# Mutations in a minibinder against a Butyricimonas PqqD family protein

The target is a PqqD family protein from Butyricimonas, possibly a single domain of it.

Target sequence: MEKTIKINFKKLKLTSLSGEVKEMDTREAVGELIYSGANGIGYKLLAEKIYKSDGEVELDENEGKLLVHLLDSDFFTNKLTDAIRDCMK

Starting minibinder: SEEEEEEESEEEKEIKKRLIRIVAEFVDDLMMDYPDSKEAKELMREAARLFRELRQGKFTPEMIKDVEELKEKVKEFKEREKEIEEEEEAKQ

Predicted starting complex, target first:
Amino acid sequence: MEKTIKINFKKLKLTSLSGEVKEMDTREAVGELIYSGANGIGYKLLAEKIYKSDGEVELDENEGKLLVHLLDSDFFTNKLTDAIRDCMK
Amino acid sequence: SEEEEEEESEEEKEIKKRLIRIVAEFVDDLMMDYPDSKEAKELMREAARLFRELRQGKFTPEMIKDVEELKEKVKEFKEREKEIEEEEEAKQ
Repeated sequence: MEKTIKINFKKLKLTSLSGEVKEMDTREAVGELIYSGANGIGYKLLAEKIYKSDGEVELDENEGKLLVHLLDSDFFTNKLTDAIRDCMK
Repeated sequence: SEEEEEEESEEEKEIKKRLIRIVAEFVDDLMMDYPDSKEAKELMREAARLFRELRQGKFTPEMIKDVEELKEKVKEFKEREKEIEEEEEAKQ
């Protein structure tokens, strides 16, 4: 079993093209996008977990793989993709 | 006339990709600029619904109209919020 991933979607750091960084509560936006745009019970549960979290979400191996698939398939905008990936380093 | 529309053309796929990107940017903008607005959250949900239709459905011309309508709703919402801010600043 690989290590789990912890991401605080309430305080994601989004960087604009100009280099400005804003710390944003992304739970609702990320949850809504996944819930609406990704098929399958795994994504539905992941979306709910993020949406209903108190901010920090602990992702097990399967949940991490689901999220990485979205990141690698141009599902999110560049800002969200970069912000989420930075939390997974 | 044309063959039946069983598959999307490359042109139609490209239009869908552009519409998907536009809709995703609406979600970002509303989240970043109006995080506590109930109206912004409703617009984000509308955007998310379109996002699903665009990613999962076959292209139809109605998709263009739906995205343009949402774009106008977002634009009008932002203009109302700007006017409110300017009025509050004028009052000091």

All structures, and every gain, loss or lack of change described here, come from computation rather than measurement.

## R55->D + Q56->N

Binder residues R55 and Q56 lie in the second helix. The starting design, which serves as the reference, cannot be placed reliably on the target, so neither has known contacts. The new design is predicted to bind more weakly and is dropped. Its placement is also uncertain, leaving no contacts to explain the loss.

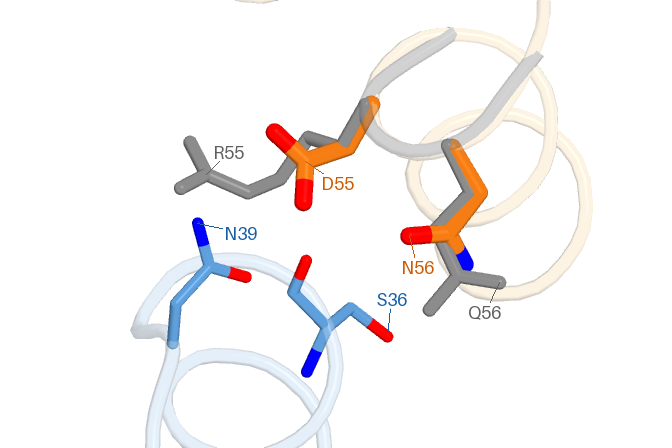
R55->D + Q56->N near target S36 and N39, with the old binder laid onto the new pose, old side chains in gray, new ones in orange and target residues in blue. The close-ups each come from a single predicted structure, whose polar contacts are dashed; the discussion ignores those that don't recur across predictions.

## K41->A + M44->R

These mutations remove one positive charge from the second helix and add another a turn later, at positions without established partners. Predicted binding is essentially unchanged, and the reference stays. How the binder sits on the target remains unresolved.

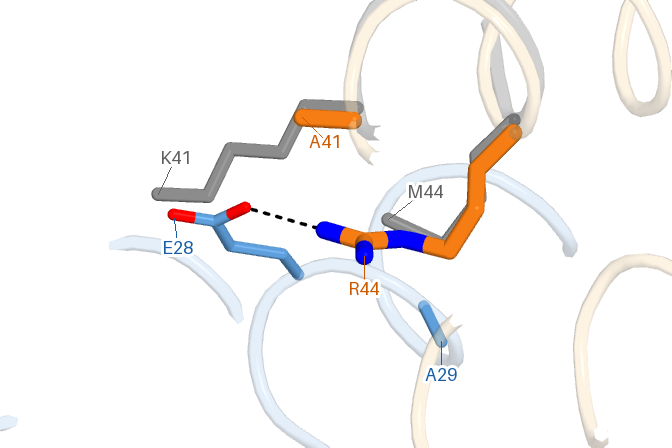
K41->A + M44->R, shown with target E28 and A29.

## M31->R + M32->V

Adjacent methionines in the first helix, neither with assignable contacts, become a charged residue and a short, branched one. The result is a predicted loss, and both mutations are discarded. Valine is a poorer helix former than methionine, but no dependable model of the complex supports a specific cause.

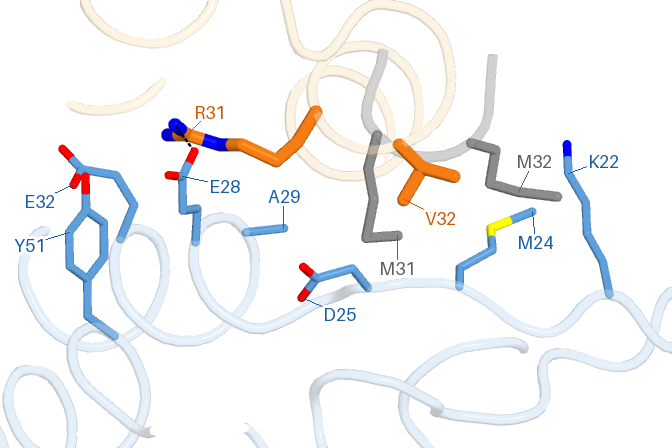
M31->R + M32->V among target residues including K22, M24, D25 and E28.

## R21->M + K41->D

R21 in the first helix loses its charge, and the charge of K41 in the second is reversed. What either originally touches is unknown. The pair is expected to reduce affinity and is not kept. With the binding mode still undefined, the loss cannot be traced to an interaction.

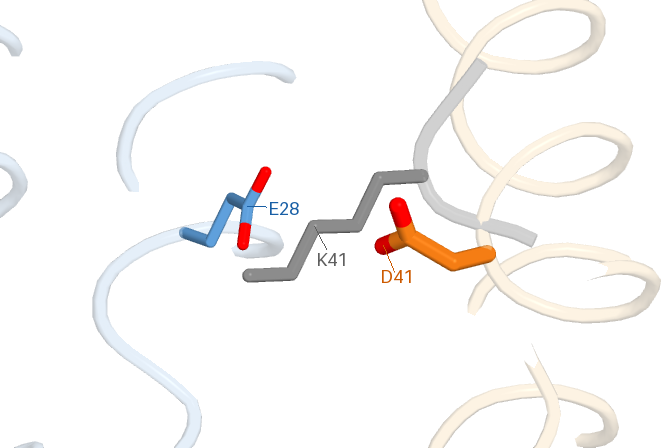
K41->D, shown with target E28.

## R45->F + R49->K

Two arginines of the second helix, with no defined target partners, give way to an aromatic ring and another basic side chain. The design is predicted to bind about as well as the reference, which is retained. The added hydrophobic surface does not produce a settled interface.

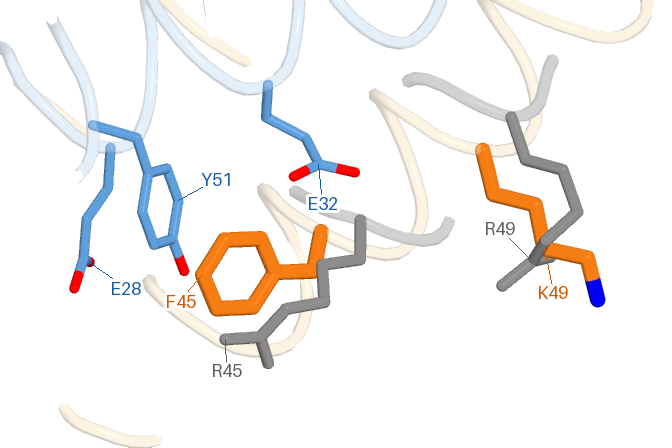
R45->F + R49->K beside target E28, E32 and Y51.

## M31->F + Q56->E

Here the first helix gains a rigid ring at M31 and the second an acid at Q56, both positions with undetermined contacts. Predicted binding is weaker, so neither is carried forward. The binder's position is again too uncertain to suggest why.

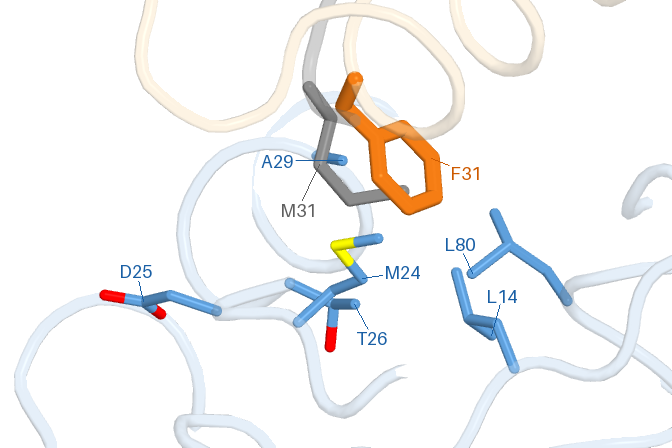
M31->F near target L14, M24, T26 and L80.

## D33->L + R55->M

D33 ends the first helix and R55 lies in the second. Neither has an identified partner, and both become hydrophobic. This design shows a predicted loss and is set aside. Trading these charges for nonpolar side chains yields no well-defined complex.

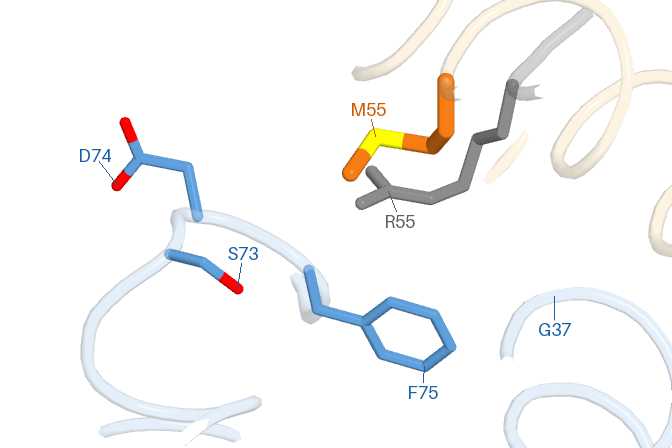
R55->M, shown with target G37, S73, D74 and F75.

## R21->E + R52->P

The mutations reverse the charge of R21 and put a proline within the second helix at R52. The contacts of both arginines are unresolved. The design is predicted to bind more weakly, and the reference stands. Proline lacks the backbone NH that a helix needs and may distort it, although no reliable structure confirms this.

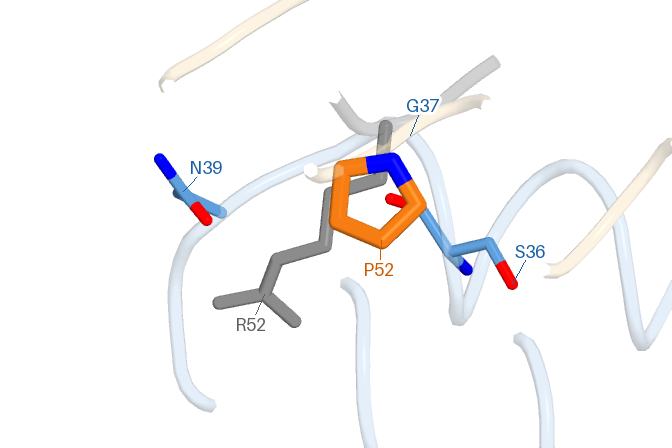
R52->P next to target S36, G37 and N39.

## A48->R + R55->L

In the second helix, the small A48 becomes long and basic while R55 becomes hydrophobic. No target neighbors can be assigned to either original residue. The combination is expected to reduce affinity and is rejected. It too lacks a trustworthy orientation, so the cause stays open.

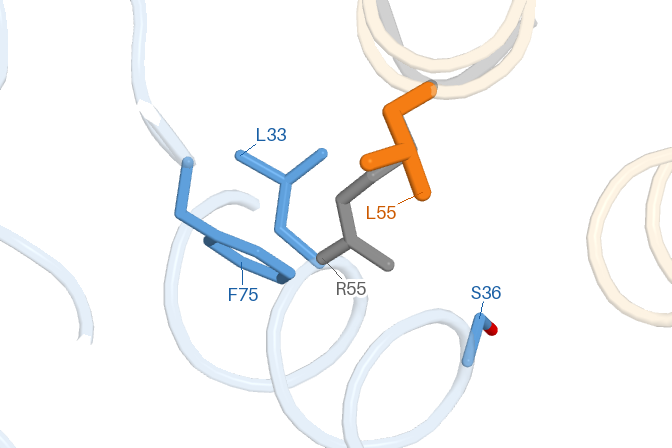
R55->L with target L33, S36 and F75, the old binder laid onto the new pose.

## M32->Y + R52->T

M32 in the first helix becomes a bulky aromatic residue, and R52 in the second a short polar one. Their earlier contacts are unknown. A predicted loss follows, and the mutations are dropped. The model offers no dependable contacts to account for it.

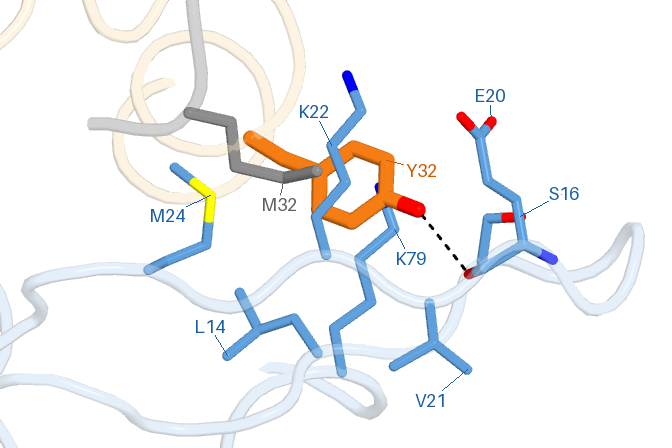
M32->Y among target residues including L14, K22, M24 and K79.

## F51->S + R55->N

Two large side chains a turn apart on the second helix, both without known partners, become small and polar. Predicted binding is weaker, and the starting design remains the reference. Removing the ring takes away hydrophobic surface, but the complex is too poorly defined to show whether that is responsible.

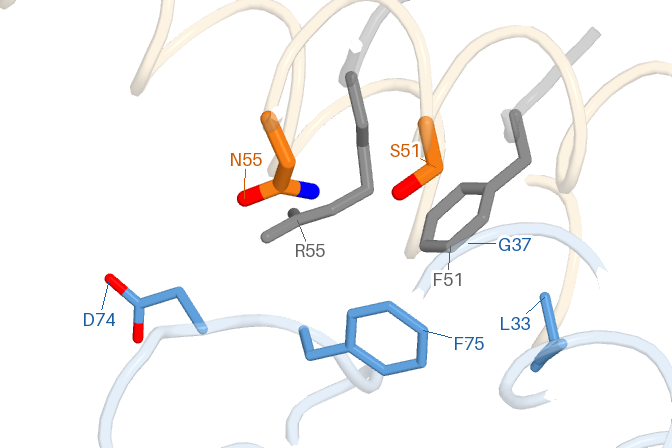
F51->S + R55->N, shown with target L33, G37, D74 and F75.

## A24->L + Q56->H

A24 in the first helix gains a larger hydrophobic side chain, and Q56 in the second an imidazole ring. Neither has established contacts in the reference. The design is predicted to bind much more tightly and becomes the new reference, with both mutations carried forward.

The binder now adopts a well-defined position. Its L24 rests against target L33 and F76. Its H56 lies against target G37 and N39, hydrogen-bonding to N39 and to the G37 backbone. Leucine plausibly reaches a hydrophobic patch that alanine cannot fill, while histidine offers both a flat face and polar atoms to the end of a target helix and the following loop. Their separate contributions cannot be distinguished.

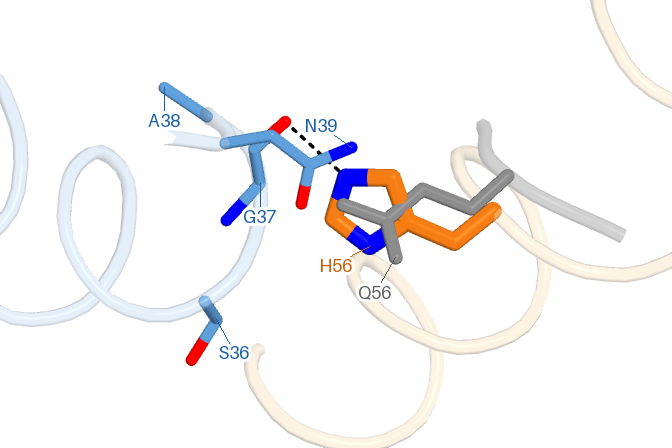
Q56->H beside target S36, G37, A38 and N39.

## D28->N + H56->E

Binder D28, in the first helix, contacts and hydrogen-bonds to target T77, while H56 makes its bonds to target G37 and N39. Replacing them gives a large predicted loss, so the reference is kept.

The binder no longer has a reliable placement. Asparagine may accept the T77 hydrogen bond less well than a charged carboxylate. Glutamate has no ring and cannot donate a hydrogen bond to a backbone carbonyl. Either change, or both, could be responsible.

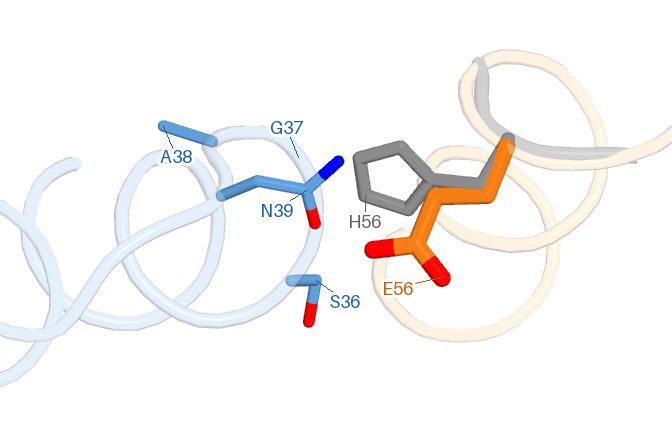
H56->E near target S36, G37, A38 and N39, with the variant laid onto the earlier design's pose.

## F51->M + H56->L

Binder F51 lies against target L33, G37 and F75, and H56 engages the neighboring G37 and N39. Both become nonaromatic hydrophobic residues. Predicted binding is far weaker, and neither mutation is kept.

The defined binding mode again disappears. Leucine cannot form side-chain hydrogen bonds, and flexible methionine may cover the hydrophobic patch less well than a ring. Both designs that replace H56 lose their placement, which suggests that it matters, although each carries a second mutation.

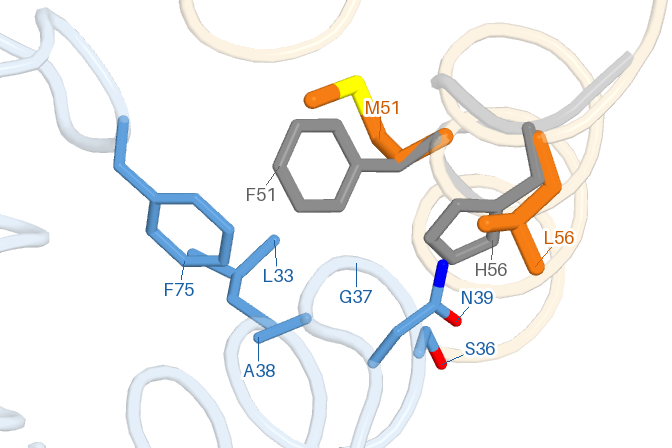
F51->M + H56->L with target L33, G37, N39 and F75, the variant laid onto the earlier design's pose.

## A48->I + R52->G

In the binder's second helix, A48 touches target E32 and R52 rests on target S36. One side chain grows and the other is removed. The pair is expected to enhance affinity, and this design becomes the reference.

I48 keeps the contact with target E32 and also reaches L33, whereas G52 only grazes S36. Binder R55 gains a contact with target G37. Meanwhile binder V27 loses touch with target L33, and H56 gives up its hydrogen bond to the G37 backbone. Isoleucine probably improves the hydrophobic fit, and the space left by arginine may let the helix settle differently, offsetting glycine's low helix propensity. Neither effect is isolated.

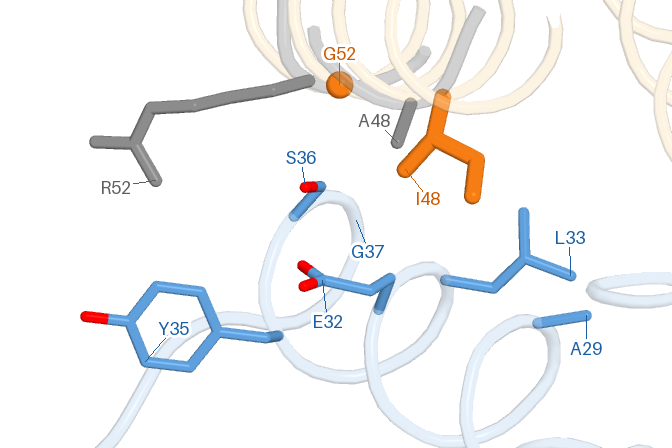
A48->I + R52->G facing target residues including E32, L33, S36 and G37.

## E10->P + M32->E

Binder E10, near the start of the first helix, has no persistent contact with the target. M32, at the far end of that helix, lies against target L14, K22 and K79. The design gives a predicted gain and takes over as the reference with both mutations.

Binder E32 still contacts target L14 and K79, now forms a salt bridge with K79, and hydrogen-bonds through its backbone to K22. Glutamate appears suited to this lysine-flanked site because it adds a complementary charge while keeping some aliphatic contact. P10 stays away from the target. The salt bridge is the more evident explanation, but proline is tolerated in a helix's first turn and could contribute indirectly.

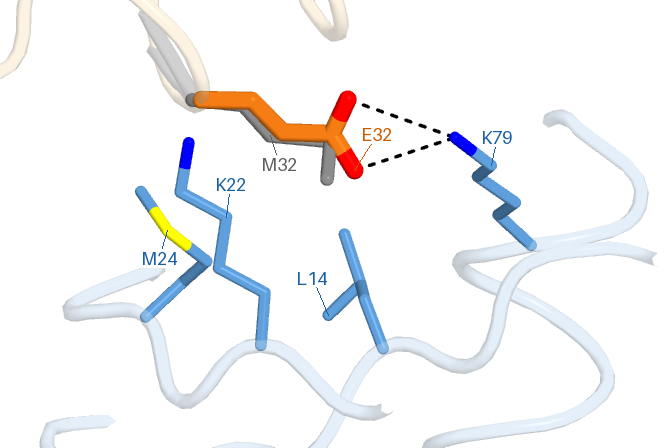
M32->E, shown with target L14, K22, M24 and K79.

## L24->A + I48->V

Binder L24 contacts target L33 and F76, and I48 contacts target E32 and L33. Both side chains are shortened. The design is predicted to bind more weakly, so leucine and isoleucine are retained.

A24 only brushes target T77, and V48 touches E32 without reaching L33. Binder V27 regains its contact with target L33 and binder K41 forms a salt bridge with target E28, but these evidently do not compensate. The likely cause is poorer coverage of the target's hydrophobic patch. The binder keeps a defined position, so L24 is not essential for placement in this background.

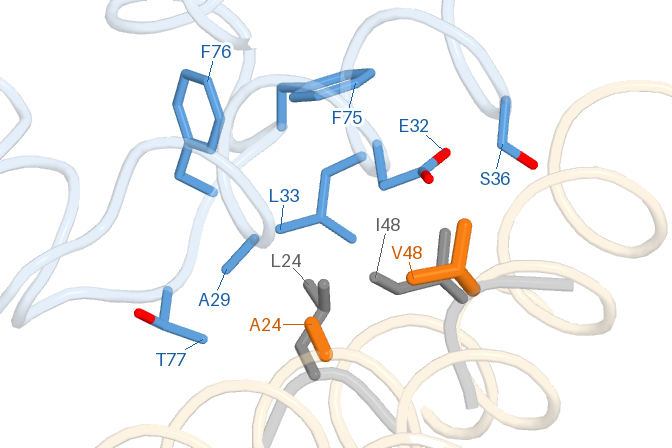
L24->A + I48->V around target residues including E32, L33, F76 and T77.

## F51->I + G52->E

Binder F51 spans target L33, G37 and F75, while the adjacent G52 hardly meets target S36. The ring becomes a branched side chain and the glycine an acid. The outcome is a large predicted loss, and the reference is unchanged.

I51 makes only marginal contact with target L33, and E52 now sits against S36. Binder R55 loses its contact and hydrogen bond with target G37, bonding instead to the F75 backbone. Binder E32 leaves target L14, while M31 gains a contact with target M24. These shifts suggest that the binder has moved, perhaps because isoleucine cannot fill the ring's place, because glutamate crowds S36, or both.

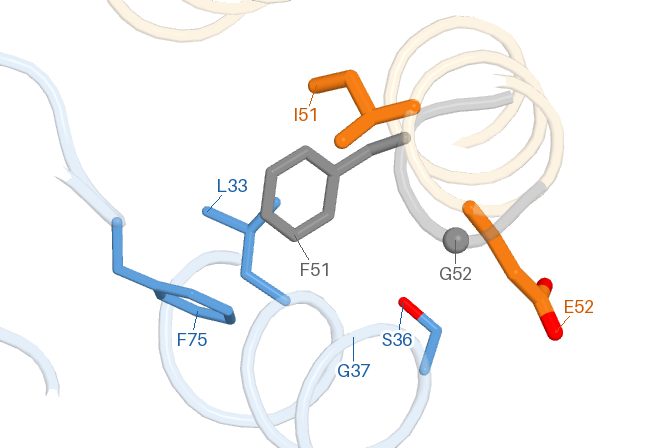
F51->I + G52->E, shown with target L33, S36, G37 and F75.

## F26->M + D36->E

Binder F26 is in the first helix and D36 in the loop after it, and neither touches the target consistently. These conservative mutations leave predicted binding about the same and are not adopted. M26 and E36 also make no lasting target contact, which probably explains the neutral result.

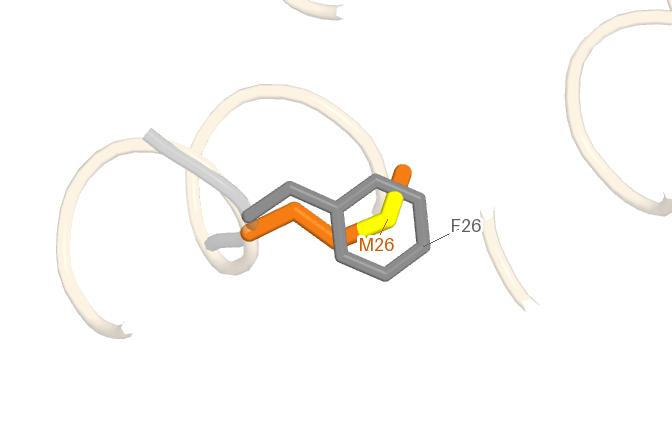
F26->M, with no target residue close enough to be drawn.

## The final design

The best design overall carries E10->P + A24->L + M32->E + A48->I + R52->G + Q56->H. It is predicted to bind much more tightly than the starting design, through a confidently modelled interface.

Final minibinder: SEEEEEEESPEEKEIKKRLIRIVLEFVDDLMEDYPDSKEAKELMREAIRLFGELRHGKFTPEMIKDVEELKEKVKEFKEREKEIEEEEEAKQ

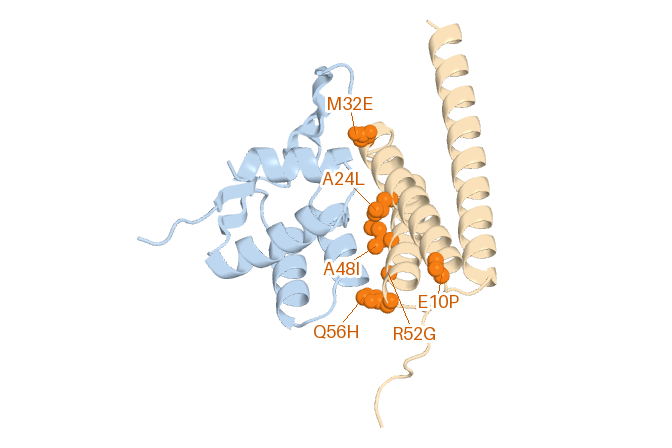
The final complex, with the target in pale blue, the binder in pale orange and the side chains that differ from the start as orange spheres.

## What the predictions favor against this target

The predictions favor two binder helices that together cover the hydrophobic patch formed by target L33, F75 and F76. Binder L24, I48 and F51 converge on target L33, suggesting a need for sizeable aliphatic side chains at positions 24 and 48 and an aromatic ring at 51. Binder M31 and M44 add contacts with target T26 and E28, respectively.

The target's S36 to N39 segment appears to suit side chains that both lie against it and form hydrogen bonds. Binder H56 bonds to target N39 and the S36 backbone, while R55 bonds to the G37 backbone and also touches F75. Glycine is the preferred residue among those tried at binder position 52, opposite target S36.

Complementary polar groups complete the modelled interface. Binder E32 and D33 form salt bridges with target K79 and K22, respectively, binder R45 pairs with target E28, and binder D28 hydrogen-bonds to target T77.

The predictions argue against shrinking binder positions 24 and 48 together, removing the ring at 51, or replacing H56 with an acidic or purely hydrophobic residue. They also give little reason to make conservative changes away from the interface. Because every design changes two positions, these preferences are inferences from paired mutations and their modelled contacts.